Q: The target is a family 53 starch/carbohydrate-binding module from Eubacteriales: MNGGKYAQYGVYCNPEVVEKGKVVNLTYEGILAQHGADRVFACIGYGPNTRWTDVSFIEMRKVGPQKFESQFAVTSKGNLNVAFKDSAGHWDNNNGQNYVFASK

The starting binder is a nanobody: EVQLLESGGGLVQPGGSLRLSCAASGRGFSLLLMAWFRQAPGKERELVSEIFVNGQILYADSVKGRFTISRDNSKNTLYLQMNSLKPEDTAVYYCNAVVIRGGRGLQYWGQGTLVTVSS

Predicted starting complex, target first:
């Protein structure tokens, strides 16, 4: 994916505006991947970034040496909030602010 | 503030068992996961096991089949059952919680509990 809200962090969501019942493609090539993570998980939740609902963890598919992808259906109304972790307990959560994608 | 208090460490012979507990307290947060880490003298802290809020569990390869992580939601307590202990398991074990609070992802750590596996 070219450009996007978090392109400088290697995080992409397509489409960038999410809608309940629609599928999104999430791509990660951020700092965990750059530092050699062999497994990356997306932690996703919905609604206000202060209180996530419907939290789930999705193991992302490694599609290149520093690139991970996942496709999933949006299950809830509200913004999509995302943070990433590797299998060694390291997090990429955008300095605590997470990666937030607006909702229709 | 989230506070984490570990207990259950001690001295045990090789092949023995211990059960670690971590009591979590505090309000105003949404929990994402809880985990056990360990740090042996002269080594980097390493992930032992974690349990996600949705019930998924991960184990480090070095402990698979010997350790079991669990959580009692009613008591807000994390457990680590450690069986078939080896001298290599000697370490300080730390409880970790990752939460959302005030729009930020935060990590909290306990003070640690020492496990020594020695004859």
């Amino acid at each position: 994916m070219n450009g996007g809200k978090y392109a400088q962090y290697g995080v992409y969501c397509n489409p960038e505006v999410v809608e309940k019942g629609k599928v999104v493609n999430l791509t990660y090539e951020g700092i965990l991947a750059q530092h050699g993570a062999d497994r990356v998980f997306a932690c996703i939740g919905y609604g206000p970034n202060t209180r996530w609902t419907d939290v789930s963890f999705i193991e992302m598919r490694k599609v290149g040496p520093q690139k991970f992808e996942s496709q999933f259906a949006v299950t809830s109304k509200g913004n999509l909030n995302v943070a990433f972790k590797d299998s060694a307990g390291h997090w990429d959560n955008n300095n605590g602010q997470n990666y937030v994608f607006a909702s229709k | 503030e989230v506070q984490l208090l570990e207990s259950g460490g001690g001295l045990v012979q090789p092949g023995g068992s211990l059960r670690l507990s971590c009591a979590a307290s505090g309000r105003g947060f949404s929990l994402l996961l809880m985990a056990w880490f360990r740090q042996a003298p002269g080594k980097e802290r390493e992930l032992v096991s974690e349990i996600f809020v949705n019930g998924q569990i991960l184990y480090a390869d070095s402990v698979k089949g010997r350790f079991t992580i669990s959580r009692d939601n009613s008591k807000n307590t994390l457990y680590l059952q450690m069986n078939s202990l080896k001298p290599e398991d000697t370490a300080v074990y730390y409880c970790n919680a990752v939460v959302i609070r005030g729009g930020r992802g935060l990590q909290y750590w306990g003070q640690g509990t020492l496990v020594t596996v020695s004859s």

How does it sit?

A: Every structure and binding change here is a computational prediction, not an observation. Numbering runs sequentially along each chain.

In CDR1, L32 rests against target C43, W52 and V55, and L33 against target K85 and W91. In CDR2, E50 forms a salt bridge with target K85, F52 lies against target F57 and K85, and V53 meets target V55. Framework L47 and CDR2 L58 contact target A88 and F41 respectively.

In CDR3, V98 meets target W91, and I100 meets target T50 and W52. R104 and G105 hydrogen-bond to the backbone of target N95 and G96 respectively.

Q: Does L32N render the binder less effective at binding the target?

A: Yes, less effective, the model predicts. Leucine covers target C43, W52 and V55, whereas asparagine only grazes V55 and F57. Binder I100 gains contacts, but G105 loses its backbone bond. A polar amide probably suits this hydrophobic patch poorly. The starting design remains the parent sequence, the best so far.

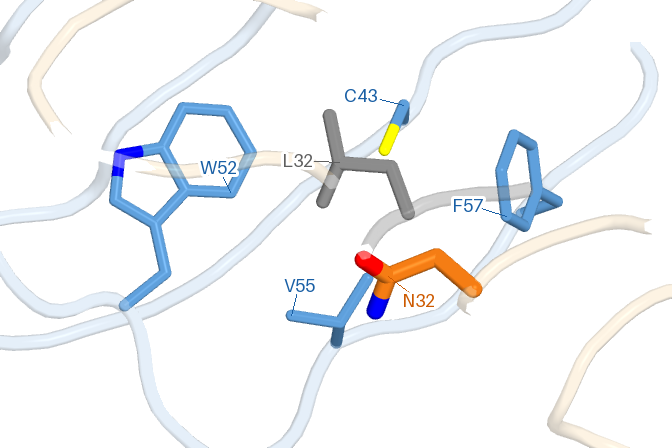
L32N beside target C43, W52, V55 and F57, with the old side chain gray, the new one orange and target residues blue. In every panel, a dashed line is a polar contact in that particular model; the discussion ignores those that don't recur across predictions.

Q: Does the binder bind the target better with V98I?

A: No, it is predicted to bind much worse. Valine sits against target W91, and with isoleucine no reliable binding arrangement emerges. There may be no room for an extra carbon.

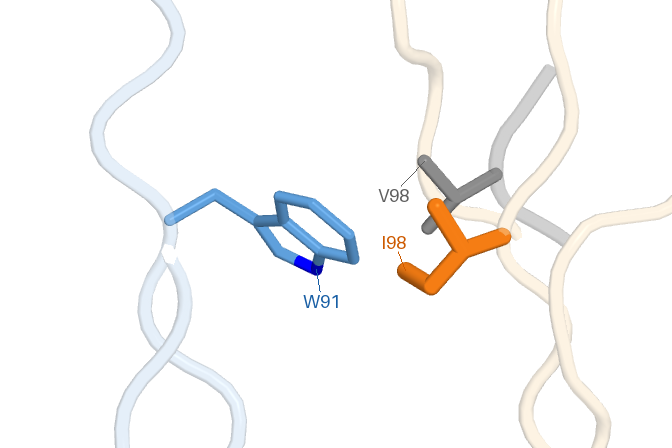
V98I beside target W91.

Q: Verdict on S30V with Q56V?

A: Beneficial, by prediction. In CDR1, serine only brushes target R51 and W52, while valine settles against R51, plausibly along its hydrocarbon stem. In CDR2, position 56 goes from grazing target F57 to no lasting contact. Neither replacement is tested alone, and both enter the parent sequence.

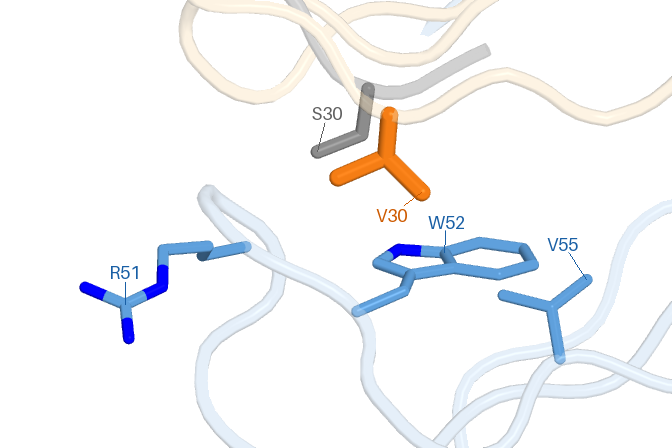
S30V near target R51, W52 and V55.

Q: Characterise the effect of G102D with R104W on binding.

A: Very unfavourable: predicted binding suffers. CDR3 position 102 skims target T50 either way. Tryptophan at 104 still lies against target G96 but loses arginine's hydrogen bond to the N95 backbone. That loss may matter, as may the added negative charge.

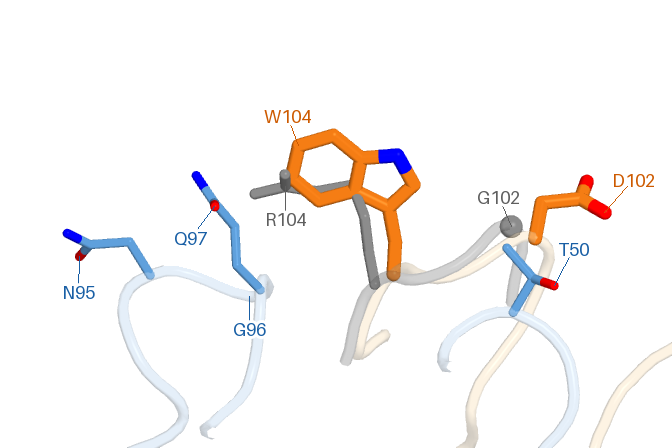
R104W and G102D near target T50, N95, G96 and Q97.

Q: Do V30H and G103R make the binder less effective?

A: Yes, far less in the prediction, and the variant has no dependable pose. In the parent sequence, V30 meets target R51, while CDR3 G103 skirts target N49, T50 and G96 through N98. Arginine could crowd those loops, or histidine could fit poorly against R51.

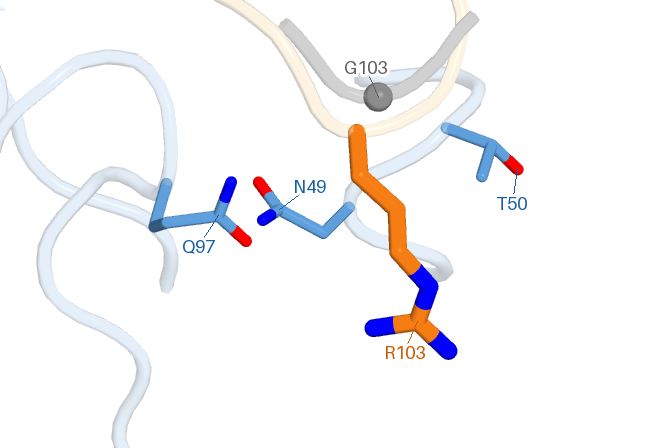
G103R near target N49, T50 and Q97.

Q: Is binding better with F52V and G105L?

A: No, the model has it much worse. By now F52 spans target F41, F57 and K85, and valine reaches only F57. Leucine at 105 keeps the bond to target G96 and adds contacts with W91 and N93, while binder F37 reaches target G89. These gains may not repay the lost ring, or leucine may carry its own cost.

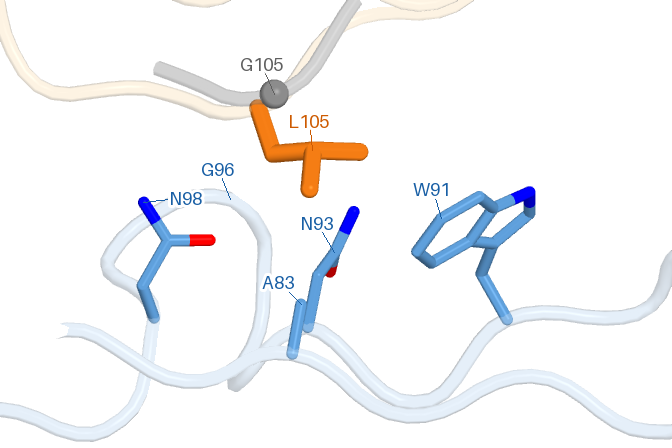
G105L among target A83, W91, N93, G96 and N98.

Q: Verdict on E50K with F52Y?

A: Strongly detrimental in the model, which cannot place the variant with confidence. Lysine puts a positive charge where glutamate pairs with target K85, so repulsion is a likely cause. Tyrosine also adds a hydroxyl to the ring that meets target F41, F57 and K85.

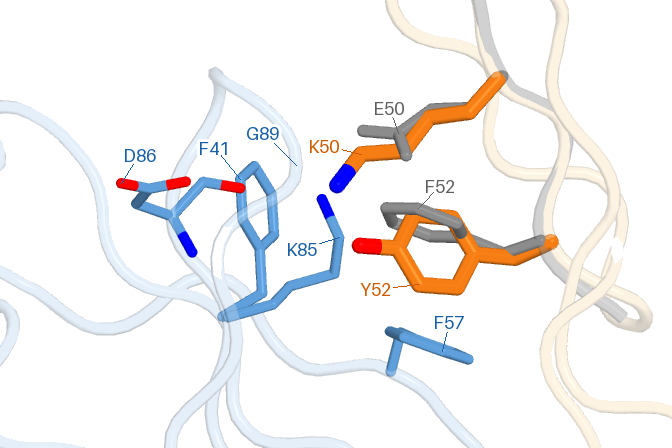
F52Y and E50K, laid onto the parent sequence's pose, near target F41, F57, K85, D86 and G89.

Q: How would you characterise F52W with R104Y?

A: Very unfavourable for predicted binding. Tryptophan keeps target F41 and F57 but loses K85, and tyrosine keeps target G96 without bonding to N95. Binder L32 also slips off target W52. The bulkier ring at 52 may shift the fit, though either replacement could be responsible.

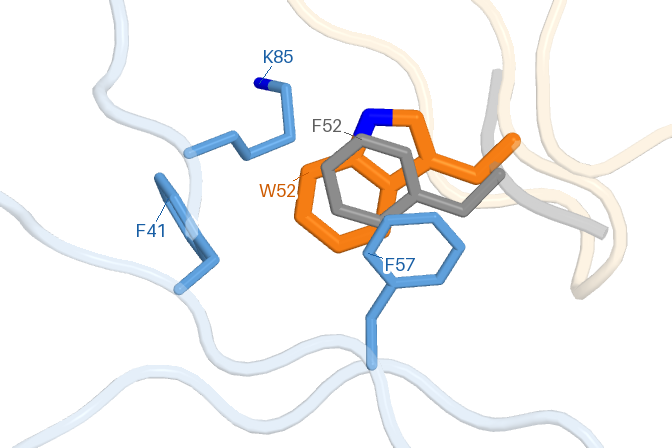
F52W beside target F41, F57 and K85.

Q: Do L33M and G103L leave the binder less effective?

A: Yes, far less by prediction, with no trustworthy pose. L33 in the parent sequence nestles among target F57, K85 and W91, where flexible methionine may fit less well. Leucine at 103 adds bulk where glycine passes close to the target's loops.

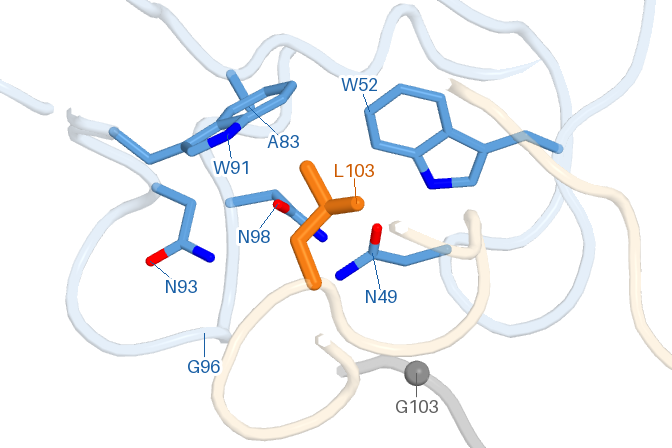
G103L, laid onto the parent sequence's pose, near target N49, W52, A83, W91, N93, G96 and N98.

Q: Does the binder bind better with N54D?

A: Yes, much better, the model predicts. This CDR2 residue keeps its hydrogen bond to the backbone of target F57 and now also rests against S56. A carboxylate may accept that bond more strongly than an amide of similar size. D54 joins the parent sequence.

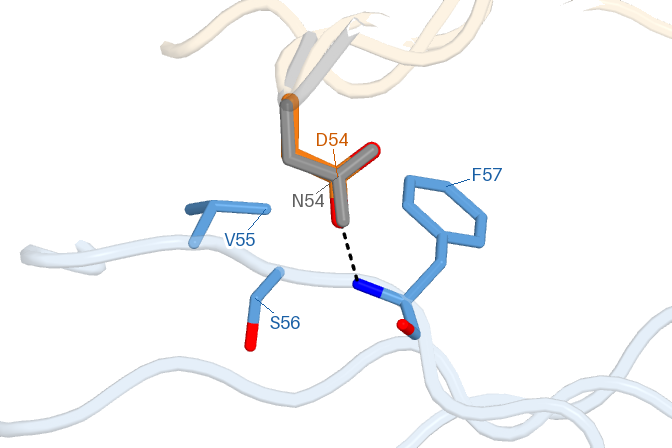
N54D beside target V55, S56 and F57.

Q: Verdict on D54G?

A: Strongly detrimental, as computed. Glycine gives up the contacts with target S56 and F57. Farther away, binder V30 leaves target R51 and R104 stops pressing on target G96, which suggests that the side chain at 54 steadies the wider interface.

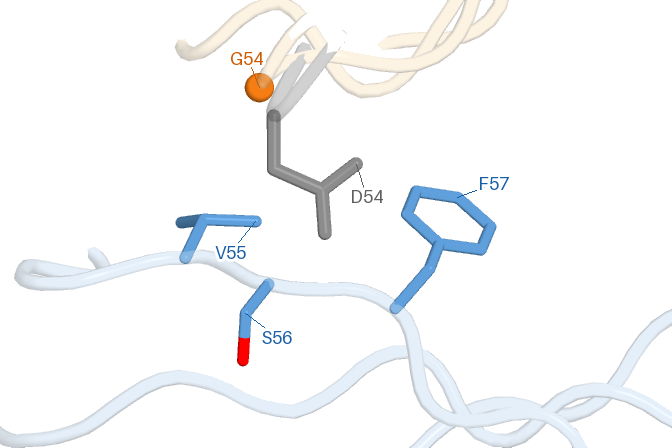
D54G beside target V55, S56 and F57.

Q: Characterise the effect of V30I with F52L.

A: Very unfavourable: modelled binding suffers. Isoleucine keeps target R51 and adds W52, but leucine retains only target F57, losing F41 and K85. Binder L32 and L33 shed contacts too. Phenylalanine's flat ring may support the neighbouring packing, although the pair cannot establish that.

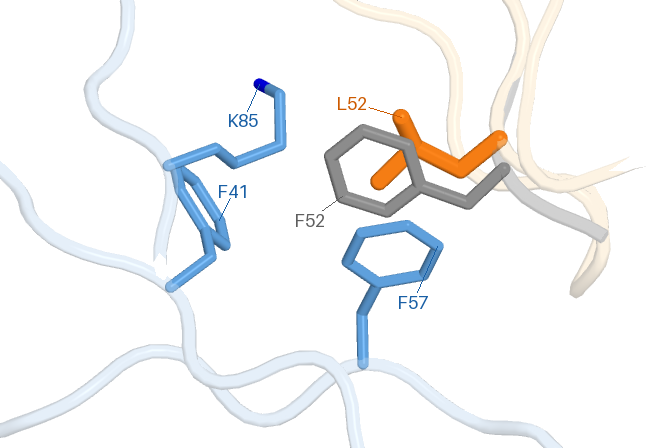
F52L beside target F41, F57 and K85.

Q: Does R101K make the binder less effective?

A: No, about equally effective in the prediction. Neither side chain makes lasting target contact from this CDR3 position, and the charge is preserved. The parent sequence keeps R101.

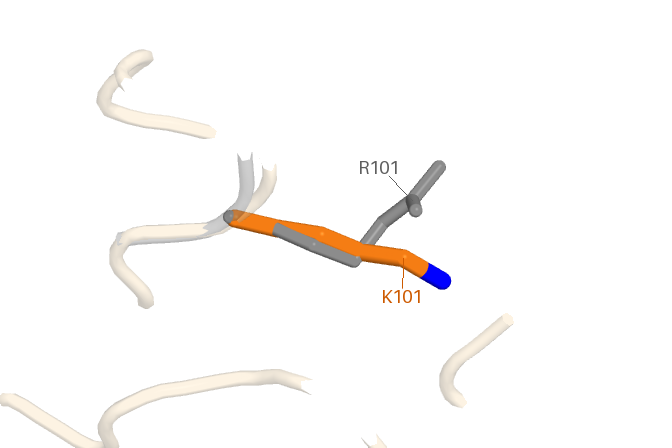
R101K, with no target residue close enough to draw.

Q: Is binding better with F29Y and V56Q?

A: Yes, better by prediction. CDR1 position 29 has no stable target contact with either ring. The restored glutamine at 56 hydrogen-bonds to the backbone of target F57, which valine's side chain cannot do. The original Q56 only grazed it, so D54 may help position it now. The credit cannot be divided, and the parent sequence takes both.

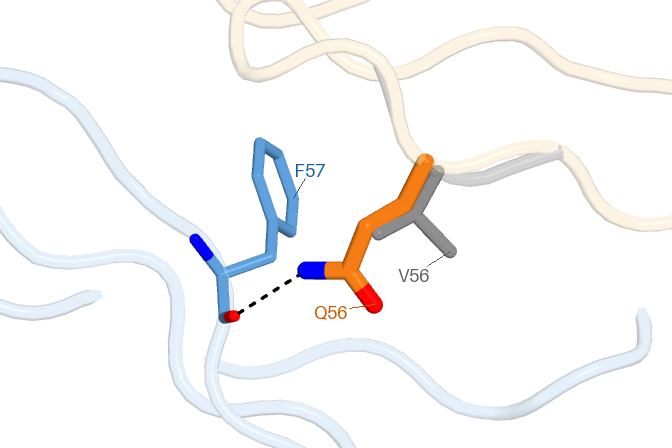
V56Q beside target F57.

Q: Verdict on I100V?

A: Neutral in the model. Both side chains lie against target W52, so isoleucine's extra carbon seems dispensable. The parent sequence retains I100.

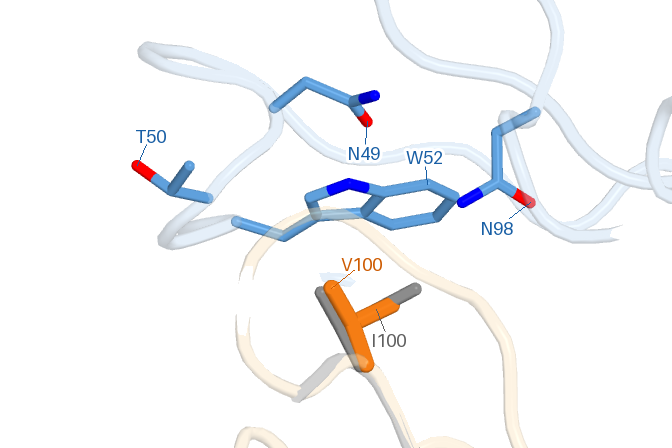
I100V near target N49, T50, W52 and N98.

Q: Characterise the effect of L32P with R104F.

A: Very unfavourable for computed binding. Proline abandons target C43, W52 and V55 for F57, and its rigidity may reshape CDR1. Phenylalanine contacts target G96 and gains a backbone bond there, but loses the bond to N95. Binder V30 and D54 also lose their holds, suggesting a broad disturbance.

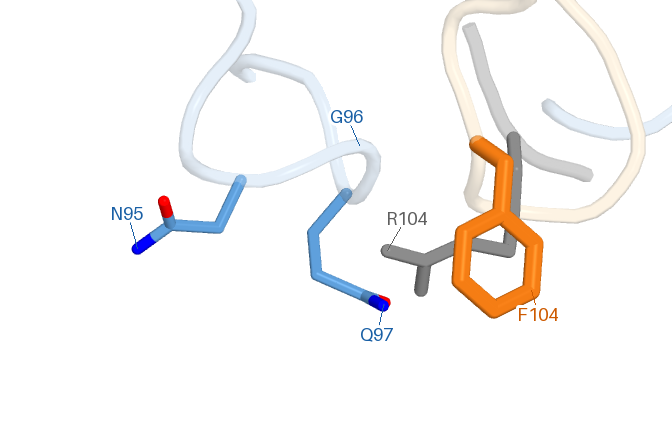
R104F beside target N95, G96 and Q97.

Q: Does R104G render the binder less effective?

A: Yes, less effective, as predicted. Glycine loses the bond to target N95 and only brushes G96 and N98, while binder G105 loses its bond to G96. Small packing gains by binder L32 and I100 evidently do not compensate. This lone replacement suggests that arginine helps secure CDR3 to the target loop.

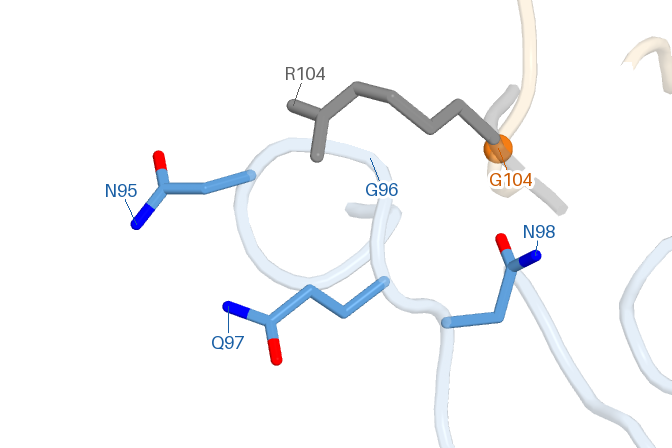
R104G beside target N95, G96, Q97 and N98.

Q: Does the binder bind better with L33F and R104M?

A: No, the prediction is much worse. Phenylalanine meets target F57, K85 and W91 as leucine does, and binder L32 and F37 gain contacts. Methionine stays against target G96, but its side chain cannot donate a hydrogen bond to N95. That loss or crowding at 33 could contribute; the contacts alone do not explain so large a drop.

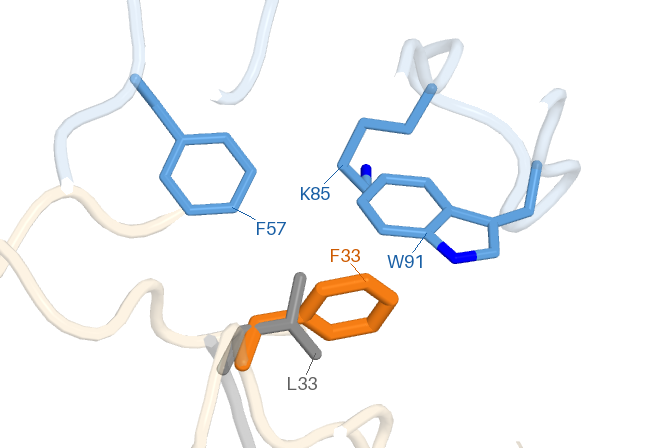
L33F among target F57, K85 and W91.

Q: Verdict on I100K with R104K?

A: Strongly detrimental, according to the model. K100 still meets target W52, but K104 has no persistent contact with the target. Binder G103 gains a backbone bond to target T50, while V30 and L32 lose packing. Positive charge alone seems unable to stand in for arginine, and a charge beside target W52 may also be costly.

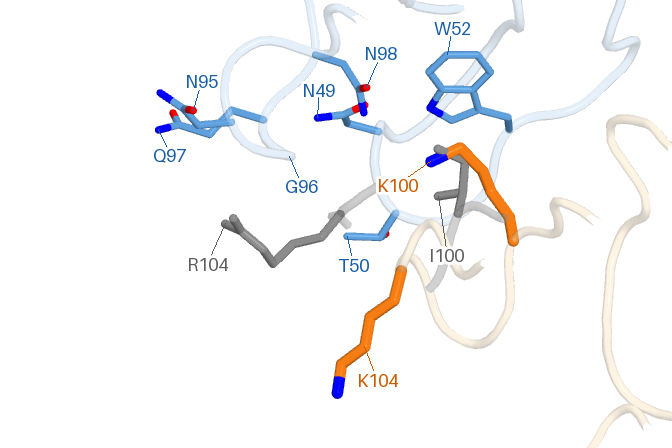
I100K and R104K near target N49, T50, W52, N95, G96, Q97 and N98.

Q: Which design is best overall?

A: The one carrying F29Y, S30V and N54D, with position 56 back to glutamine. It is predicted to bind far better than the start, with a confidently modelled interface: EVQLLESGGGLVQPGGSLRLSCAASGRGYVLLLMAWFRQAPGKERELVSEIFVDGQILYADSVKGRFTISRDNSKNTLYLQMNSLKPEDTAVYYCNAVVIRGGRGLQYWGQGTLVTVSS

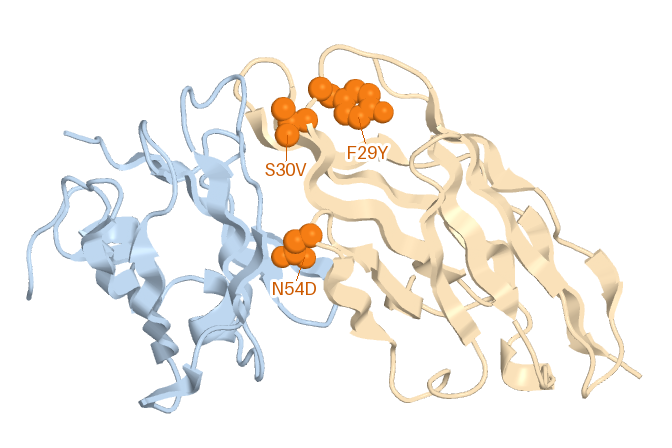
The final complex, with the target pale blue, the binder pale orange and side chains that differ from the start as orange spheres.

Q: What does this target want from a binder?

A: The predictions favour closely fitted hydrophobic side chains: binder L32 against target C43, W52 and V55, L33 and V98 against target W91, and F52 across target F41, F57 and K85. Isoleucine or valine serves at 100, and V30 suits target R51.

Around that core they favour precise polar partners: binder E50 for target K85, D54 and Q56 for the target F57 backbone, and R104 and G105 for the backbone of target N95 and G96. Aspartate at 54 is the clearest single gain.

They disfavour asparagine at 32, extra bulk at 98, and glycine at 54 or 104. Reversing the charge at 50, replacing F52 and enlarging G103 also look risky, though that evidence comes only from paired replacements.